Side-chain swaps in a minibinder against a lysozyme inhibitor

The starting design is an 87-residue helical minibinder that lays its fourth helix across strands and loops of the target, a membrane-bound inhibitor of C-type lysozyme from Hyphomicrobiales. All structures and binding changes described here are a computational model's predictions, not experimental observations.

Target sequence: MTKTLCRTTSGLLAGALLIAAGPAFADATAHYTCKNGLTFVAAFTTTPGSVALAFADGRKVTLPQAVSADGGRYVKGKTEFWIKGQGGTLTRAGKTTNCQASN

Starting design: NNGVVDEEAVRRVLERTIRVLRELAREFGLSEEEAEEWIREFMRKALSKKKTRRALEANPNDELYVNQFVSNMRLQFKYFIKRKLAQ

Here is the predicted structure of the unmutated complex.
Amino acid sequence: MTKTLCRTTSGLLAGALLIAAGPAFADATAHYTCKNGLTFVAAFTTTPGSVALAFADGRKVTLPQAVSADGGRYVKGKTEFWIKGQGGTLTRAGKTTNCQASN
Amino acid sequence: NNGVVDEEAVRRVLERTIRVLRELAREFGLSEEEAEEWIREFMRKALSKKKTRRALEANPNDELYVNQFVSNMRLQFKYFIKRKLAQ
């Protein structure tokens, strides 16, 4: 009866594993400025491919990588972020704007 | 001049790419020998394309360009594997 109570702390170790796998990991980041005045930070990962967009107004969205004939394409629902080199486009709610990475 | 290609940086990007492709091959259950053979075949075909070589060589020290290249190669290799396994 006593030894099983000591193993209850396994739940705390599971919590530590969640921290180690946390979404704060990014392989690359870039700041984007768009022709419509929108700005955001993009944090990219490669395994699996995805991008987390953080907008100046505090909104955040994560888009998985999708198949693309050219450049990099990230899509979730009606939000699409397409990039090639330093350029890209962002589509939201059916409106597309051209964006440029800085740095 | 050499067209400003940083060959050491390009080699590092290719090494990182190959490591990522090996991890993906392991996820699909390929043997080590199959993985190396399929990666060699895939990379040879990919780098035969001028656009792929230009993307690799343009900014090999820029983390945005490198991530874009590596993630694109990984996604392409994923579908390469899927097609070969479906045959």
């Amino acid at each position: 009866m006593t030894k099983t109570l000591c193993r209850t702390t396994s739940g705390l170790l599971a919590g530590a594993l969640l921290i180690a796998a946390g979404p704060a990991f990014a392989d690359a980041t870039a700041h984007y400025t768009c022709k419509n005045g929108l700005t955001f930070v993009a944090a990219f990962t490669t395994t699996p491919g995805s991008v987390a967009l953080a907008f100046a107004d505090g909104r955040k969205v994560t888009l998985p990588q999708a198949v693309s004939a050219d450049g990099g394409r990230y899509v979730k629902g009606k939000t699409e972020f397409w990039i090639k080199g330093q350029g890209g486009t962002l589509t939201r709610a059916g409106k597309t704007t051209n964006c440029q990475a800085s740095n | 001049n050499n067209g400003v290609v940083d060959e050491e940086a390009v080699r590092r990007v290719l090494e990182r790419t190959i490591r990522v492709l090996r991890e993906l091959a392991r996820e699909f259950g390929l043997s080590e020998e199959e993985a190396e053979e399929w990666i060699r075949e895939f990379m040879r075909k990919a780098l035969s394309k001028k656009k792929t070589r230009r993307a690799l060589e343009a900014n090999p020290n820029d983390e945005l360009y490198v991530n874009q290249f590596v993630s694109n190669m990984r996604l392409q290799f994923k579908y390469f594997i899927k097609r070969k396994l479906a045959q």

Toward one end of helix 4, binder residues E63, L64, Y65, N67 and Q68 meet the target's A28, A30, F44, I83 and G85. Farther along, binder S71, N72, R74, L75 and Y79 reach the target's T46, T47, Q65, V67 and G71. Each round alters the parent, meaning the best design so far, and is compared with it.

Round 1 makes the swap V70→A in helix 4, where the valine only grazes target T46. The prediction is essentially unchanged, and the parent stays. Alanine grazes T46 too, so the valine's extra methyl groups seem to add little.

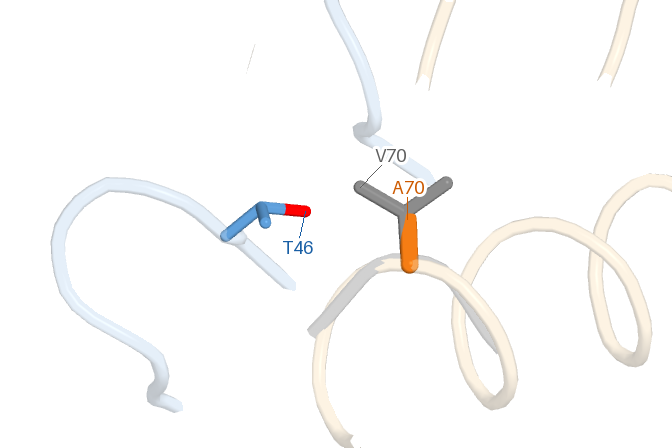
V70→A beside target T46, with the old side chain gray, the new one orange and target residues blue. Each close-up shows one of several predicted models, with close polar atoms joined by dashes; the text follows the consensus of the predictions, so the two can differ.

Round 2 tries L64→A, at a leucine that rests against target A30 and F44. This is expected to hurt badly. The model finds no reliable placement for the variant, probably because alanine is too short to cover this hydrophobic patch.

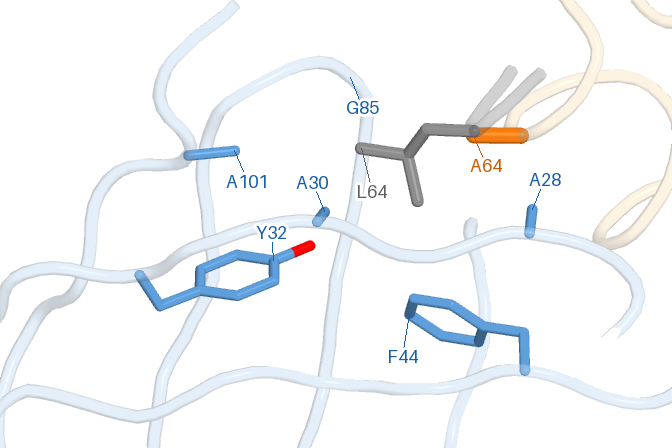
L64→A among target residues including A30, Y32 and F44.

Round 3 pairs N67→D with N72→F. Binder N67 touches target A28, while N72 hydrogen-bonds to target Q65 and the backbone of target G71. The pair comes out far behind in the prediction, with no dependable binding position. A negative charge near target D27 or a bulky ring at 72 could be responsible, but the effects cannot be separated.

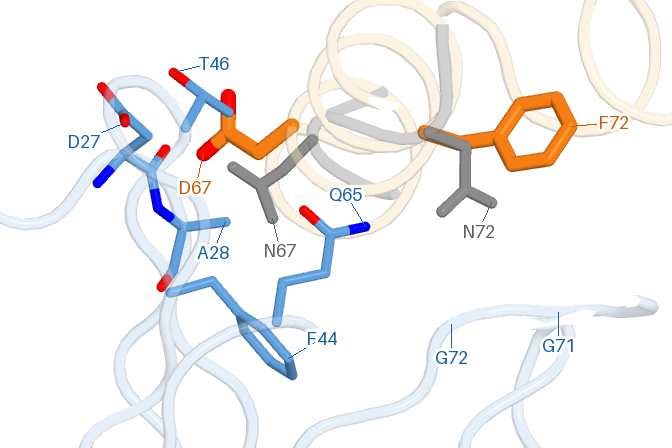
N67→D and N72→F laid onto the parent's pose, near target D27, A28, Q65 and G71.

In round 4, L64→F puts an aromatic ring where leucine meets target A30 and F44. The swap is expected to hurt severely, and the binder's placement becomes uncertain. Phenylalanine is also hydrophobic, so size or shape is the likelier problem.

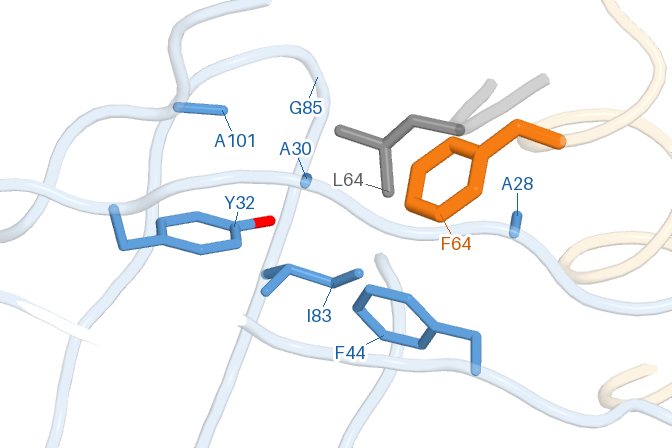
L64→F near target A30, F44 and I83.

Round 5 combines N67→T, beside target A28, with L75→K, at a leucine lying against target Q65 and V67. The variant comes out behind in the prediction and has no well-defined pose. Lysine may suit the surface of V67 poorly, though the threonine could also be at fault.

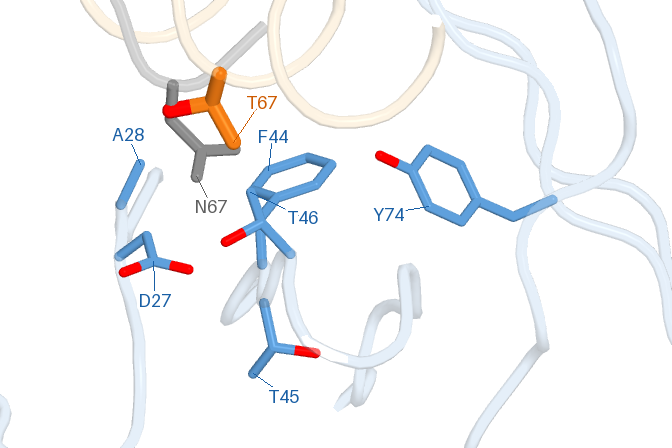
N67→T near target D27, A28 and F44.

Round 6 tests R74→K on the binder arginine that leans on target T47. A large setback is predicted, and the model cannot place the binder with confidence. Lysine keeps the positive charge, which suggests that arginine's reach or its flat guanidinium group matters.

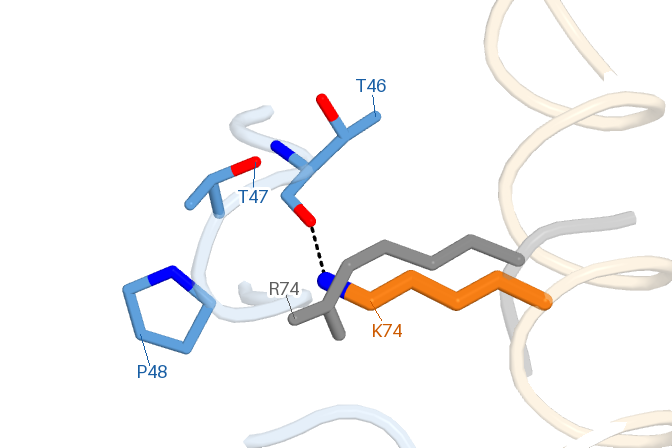
R74→K beside target T46, T47 and P48.

Round 7 gives the same arginine, still against target T47, an uncharged replacement: R74→M. This is expected to hurt, though less than lysine, and the pose is again unresolved. A long, flexible side chain alone apparently cannot stand in for arginine.

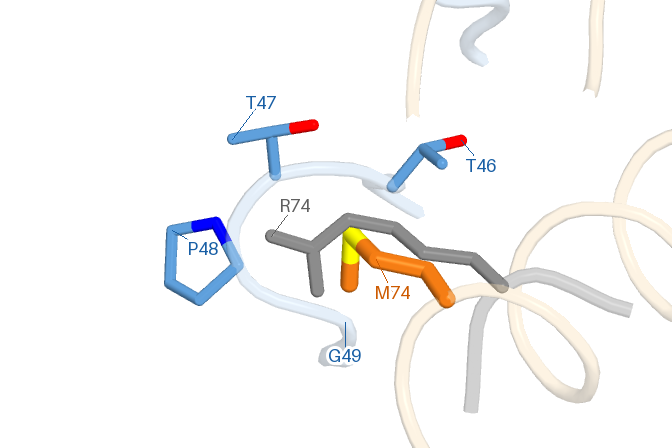
R74→M next to target T46, T47, P48 and G49.

Round 8 joins R74→K to Y79→M, changing the binder residues that touch target T47 and V67, respectively. The prediction puts the pair far behind, without a trustworthy pose. The lysine was very costly on its own, so little can be said about methionine except that it offers no rescue.

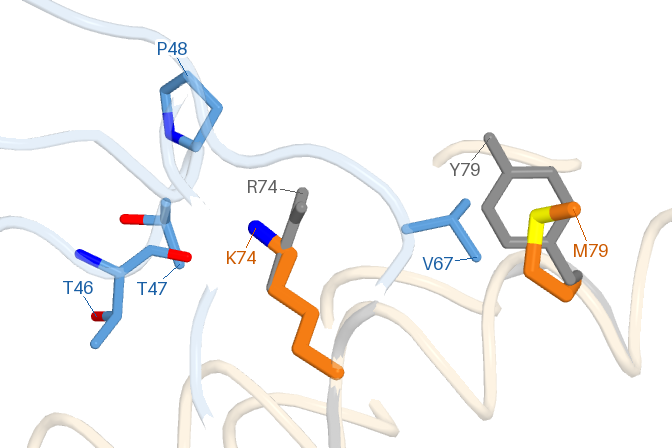
R74→K and Y79→M laid onto the parent's pose, near target T47 and V67.

Round 9 makes M73→L at a helix 4 position with no consistent target contact. It comes out ahead in the prediction and becomes the parent. Leucine also stays clear of the target, but binder K51 in helix 3 gains a hydrogen bond to the backbone of target A69. The benefit may be indirect, through the way the binder's helices fit together.

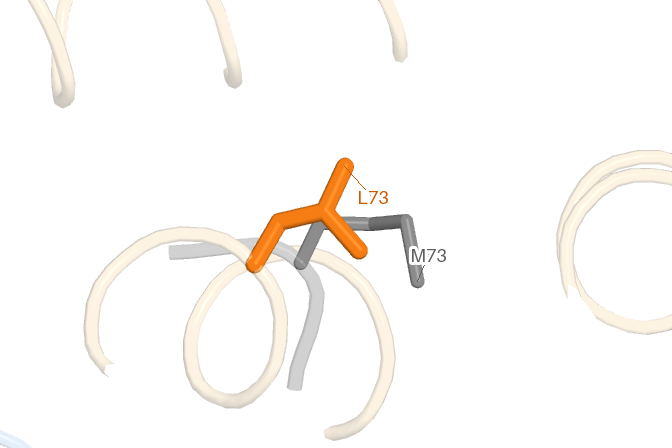
M73→L, with no target residue close enough to be drawn.

Round 10 introduces S71→R where the binder's small serine sits against target T46. The swap is expected to hurt greatly, and no convincing complex emerges. There is probably too little room for arginine where the helix runs so close to the target.

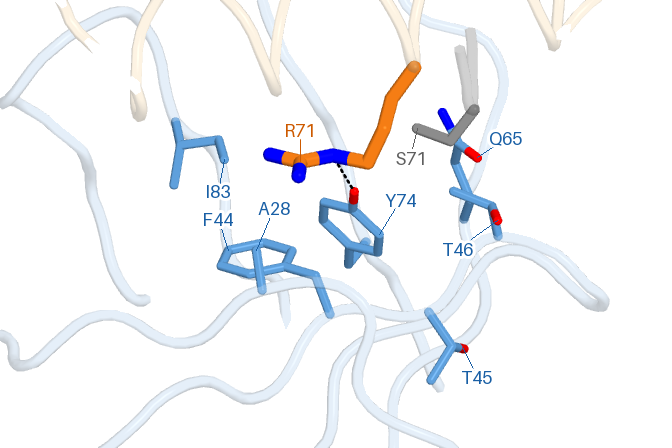
S71→R among target F44, T46, Q65 and Y74.

Round 11 couples Y65→E with N67→F; the tyrosine touches target G85 and the asparagine target A28. Together they are expected to help, and both are carried forward. E65 keeps the G85 contact and adds a hydrogen bond to target Q86, while F67 spreads over target D27, A28, F44 and T45. The backbone of binder S71 now hydrogen-bonds to target Q65, binder R74 trades its T47 contact for a hydrogen bond to the target's T46 backbone, and binder E63 leaves A28. The ring's broader coverage and the new polar bond are both plausible contributors, and neither is tested alone.

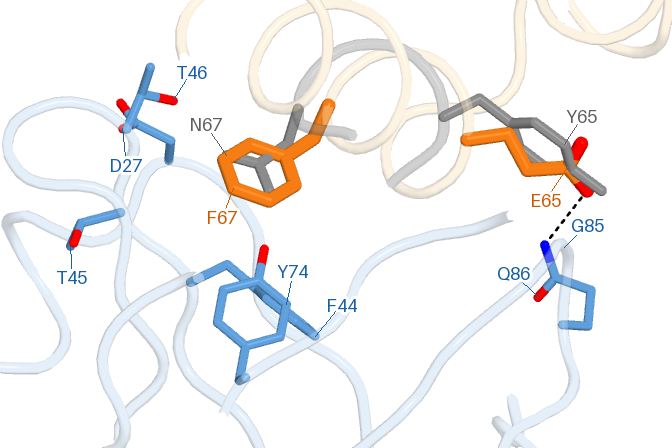
Y65→E and N67→F with target D27, F44, T45, G85 and Q86.

Round 12 places A58→E in helix 3, where alanine has no lasting contact with the target. The variant falls behind in the prediction. Glutamate makes no steady contact either, yet binder L64 loses target A30 and E65 loses its bond to target Q86. The contacts do not explain how the swap causes this shift.

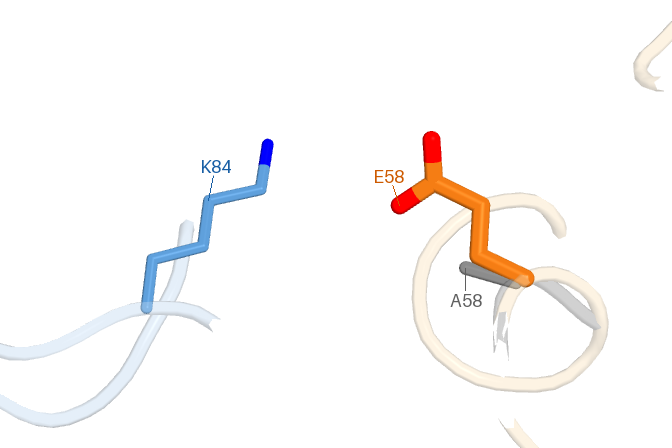
A58→E near target K84, with the old binder laid onto the new pose.

Round 13 makes E27→S and F67→L. Binder E27, in helix 1, brushes target T47, and F67 covers target D27, A28, F44 and T45. The combination is expected to hurt. S27 has no stable contact, and L67 retains most of the ring's partners but touches T46 in place of T45. Binder S71 and R74 return to resting on T46 and T47, and the hydrogen bonds that they and E65 gained in round 11 disappear. The ring may help seat the helix, although the serine's share is unknown.

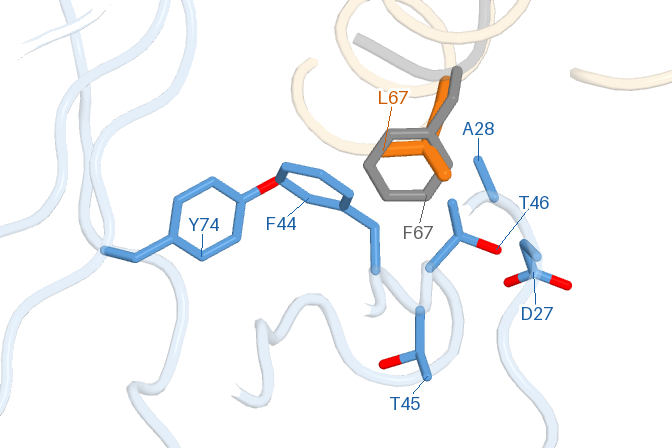
F67→L near target D27, A28, F44, T45 and T46.

Round 14 pairs L64→E, at the contact with target A30 and F44, and E65→M, at the contact with target G85 and Q86. This design comes out far behind in the prediction and cannot be reliably positioned. A carboxylate on a hydrophobic patch is likely unfavorable, and methionine cannot reproduce the bond to Q86, so either swap may contribute.

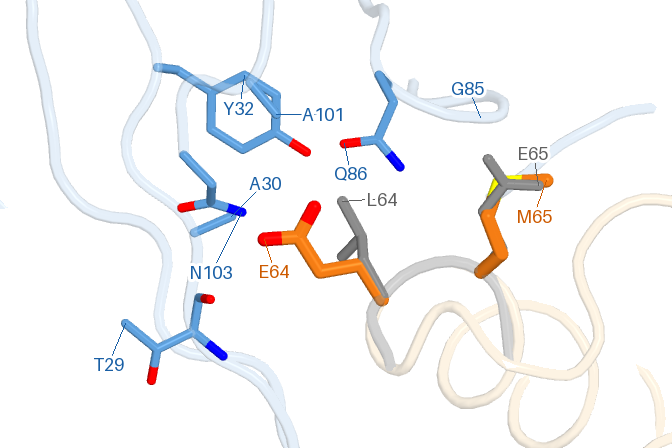
L64→E and E65→M laid onto the parent's pose, near target A30, Y32, G85 and Q86.

Round 15 tries Q68→H. The binder's glutamine lies against target I83 and hydrogen-bonds to the backbone of target G85. The swap is expected to hurt considerably. Histidine touches target F44, Y74 and I83 and hydrogen-bonds to that tyrosine, but the G85 bond is gone, as is the bond from binder S71 to target Q65. The new contacts seem a poor exchange for glutamine's hold on the backbone.

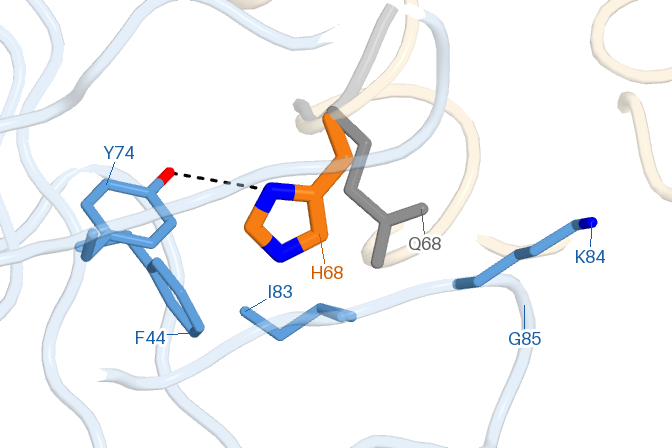
Q68→H among target F44, Y74, I83 and G85.

Round 16 revisits L64→F in the current parent, whose leucine still meets target A30 and F44. Again it comes out far behind in the prediction. This time the ring can be seen touching target A28, A30, F44 and I83, while binder D62 and E65 lose their hydrogen bonds to target Q86 and E65 leaves G85. The larger side chain probably displaces this end of the helix.

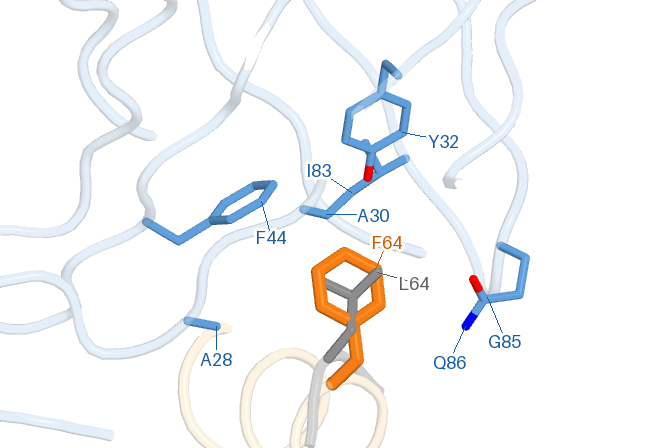
L64→F with target A28, A30, F44, I83, G85 and Q86.

Round 17 makes N72→G, removing the binder side chain that hydrogen-bonds to target Q65 and the backbone of target G71. The swap is expected to help greatly, and the variant becomes the parent. Glycine makes only glancing contact with Q65, and binder L75 loses target V67. However, binder V20 now meets target T46, K51 forms a salt bridge with target D70, and E63 regains target A28. Although glycine usually destabilizes helices, clearing space here may let the whole binder settle more closely.

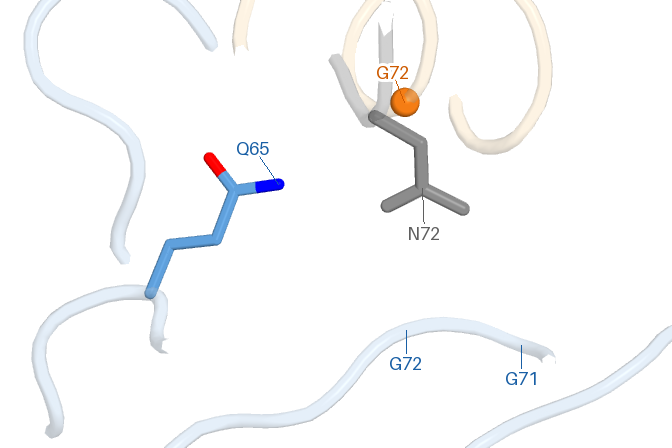
N72→G facing target Q65, G71 and G72.

Round 18 tests L75→A, shortening the binder leucine that rests on target Q65. The prediction leaves it far behind the parent. Alanine keeps no steady target contact, suggesting that leucine's nonpolar bulk supports this end of the interface.

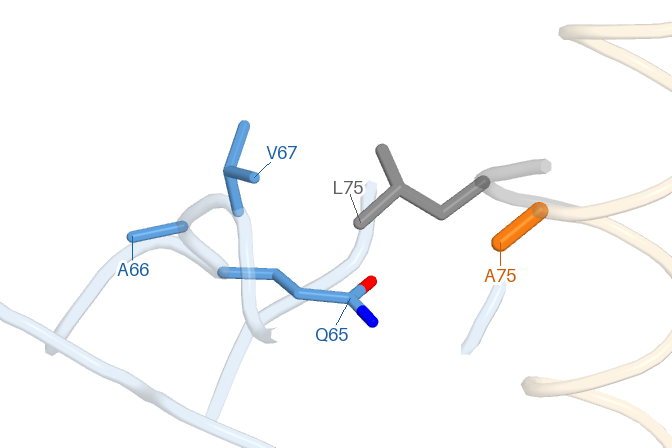
L75→A near target Q65, A66 and V67.

The best design overall is the one from round 17, carrying Y65→E, N67→F, N72→G and M73→L. It comes out far ahead of the starting design in the prediction, and its interface is modelled with confidence.

Final design: NNGVVDEEAVRRVLERTIRVLRELAREFGLSEEEAEEWIREFMRKALSKKKTRRALEANPNDELEVFQFVSGLRLQFKYFIKRKLAQ

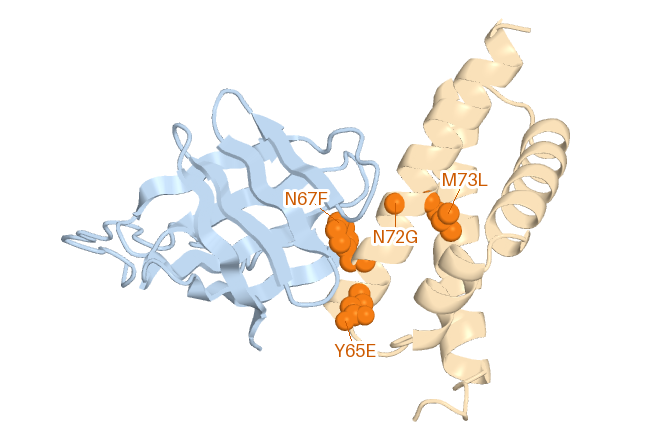
The final complex, with the target pale blue, the binder pale orange and side chains that differ from the start as orange spheres.

The predictions favor a closely seated helix 4 with side chains of particular sizes. Binder position 64 calls for leucine against target A30 and F44, and position 75 for a substantial nonpolar side chain such as leucine against target Q65. Glutamine at 68 bonds to the target's G85 backbone, and arginine at 74 to its T46 backbone. Where the helix passes close to the target, small residues are favored: serine at 71 and especially glycine at 72. Phenylalanine at 67, over target A28 and F44, and glutamate at 65, bonded to target Q86, are supported as a pair. Leucine is preferred to methionine at 73, apparently indirectly, while 70 tolerates valine or alanine.

The same predictions argue against alanine or phenylalanine at 64, histidine at 68, arginine at 71, lysine or methionine at 74, alanine at 75 and glutamate at 58. Charged residues at 64 and 75 are also suspect, though tested only alongside other swaps. Against this target, the model favors side chains that fit the available space and preserve neighboring hydrogen bonds over those that simply touch more of the surface.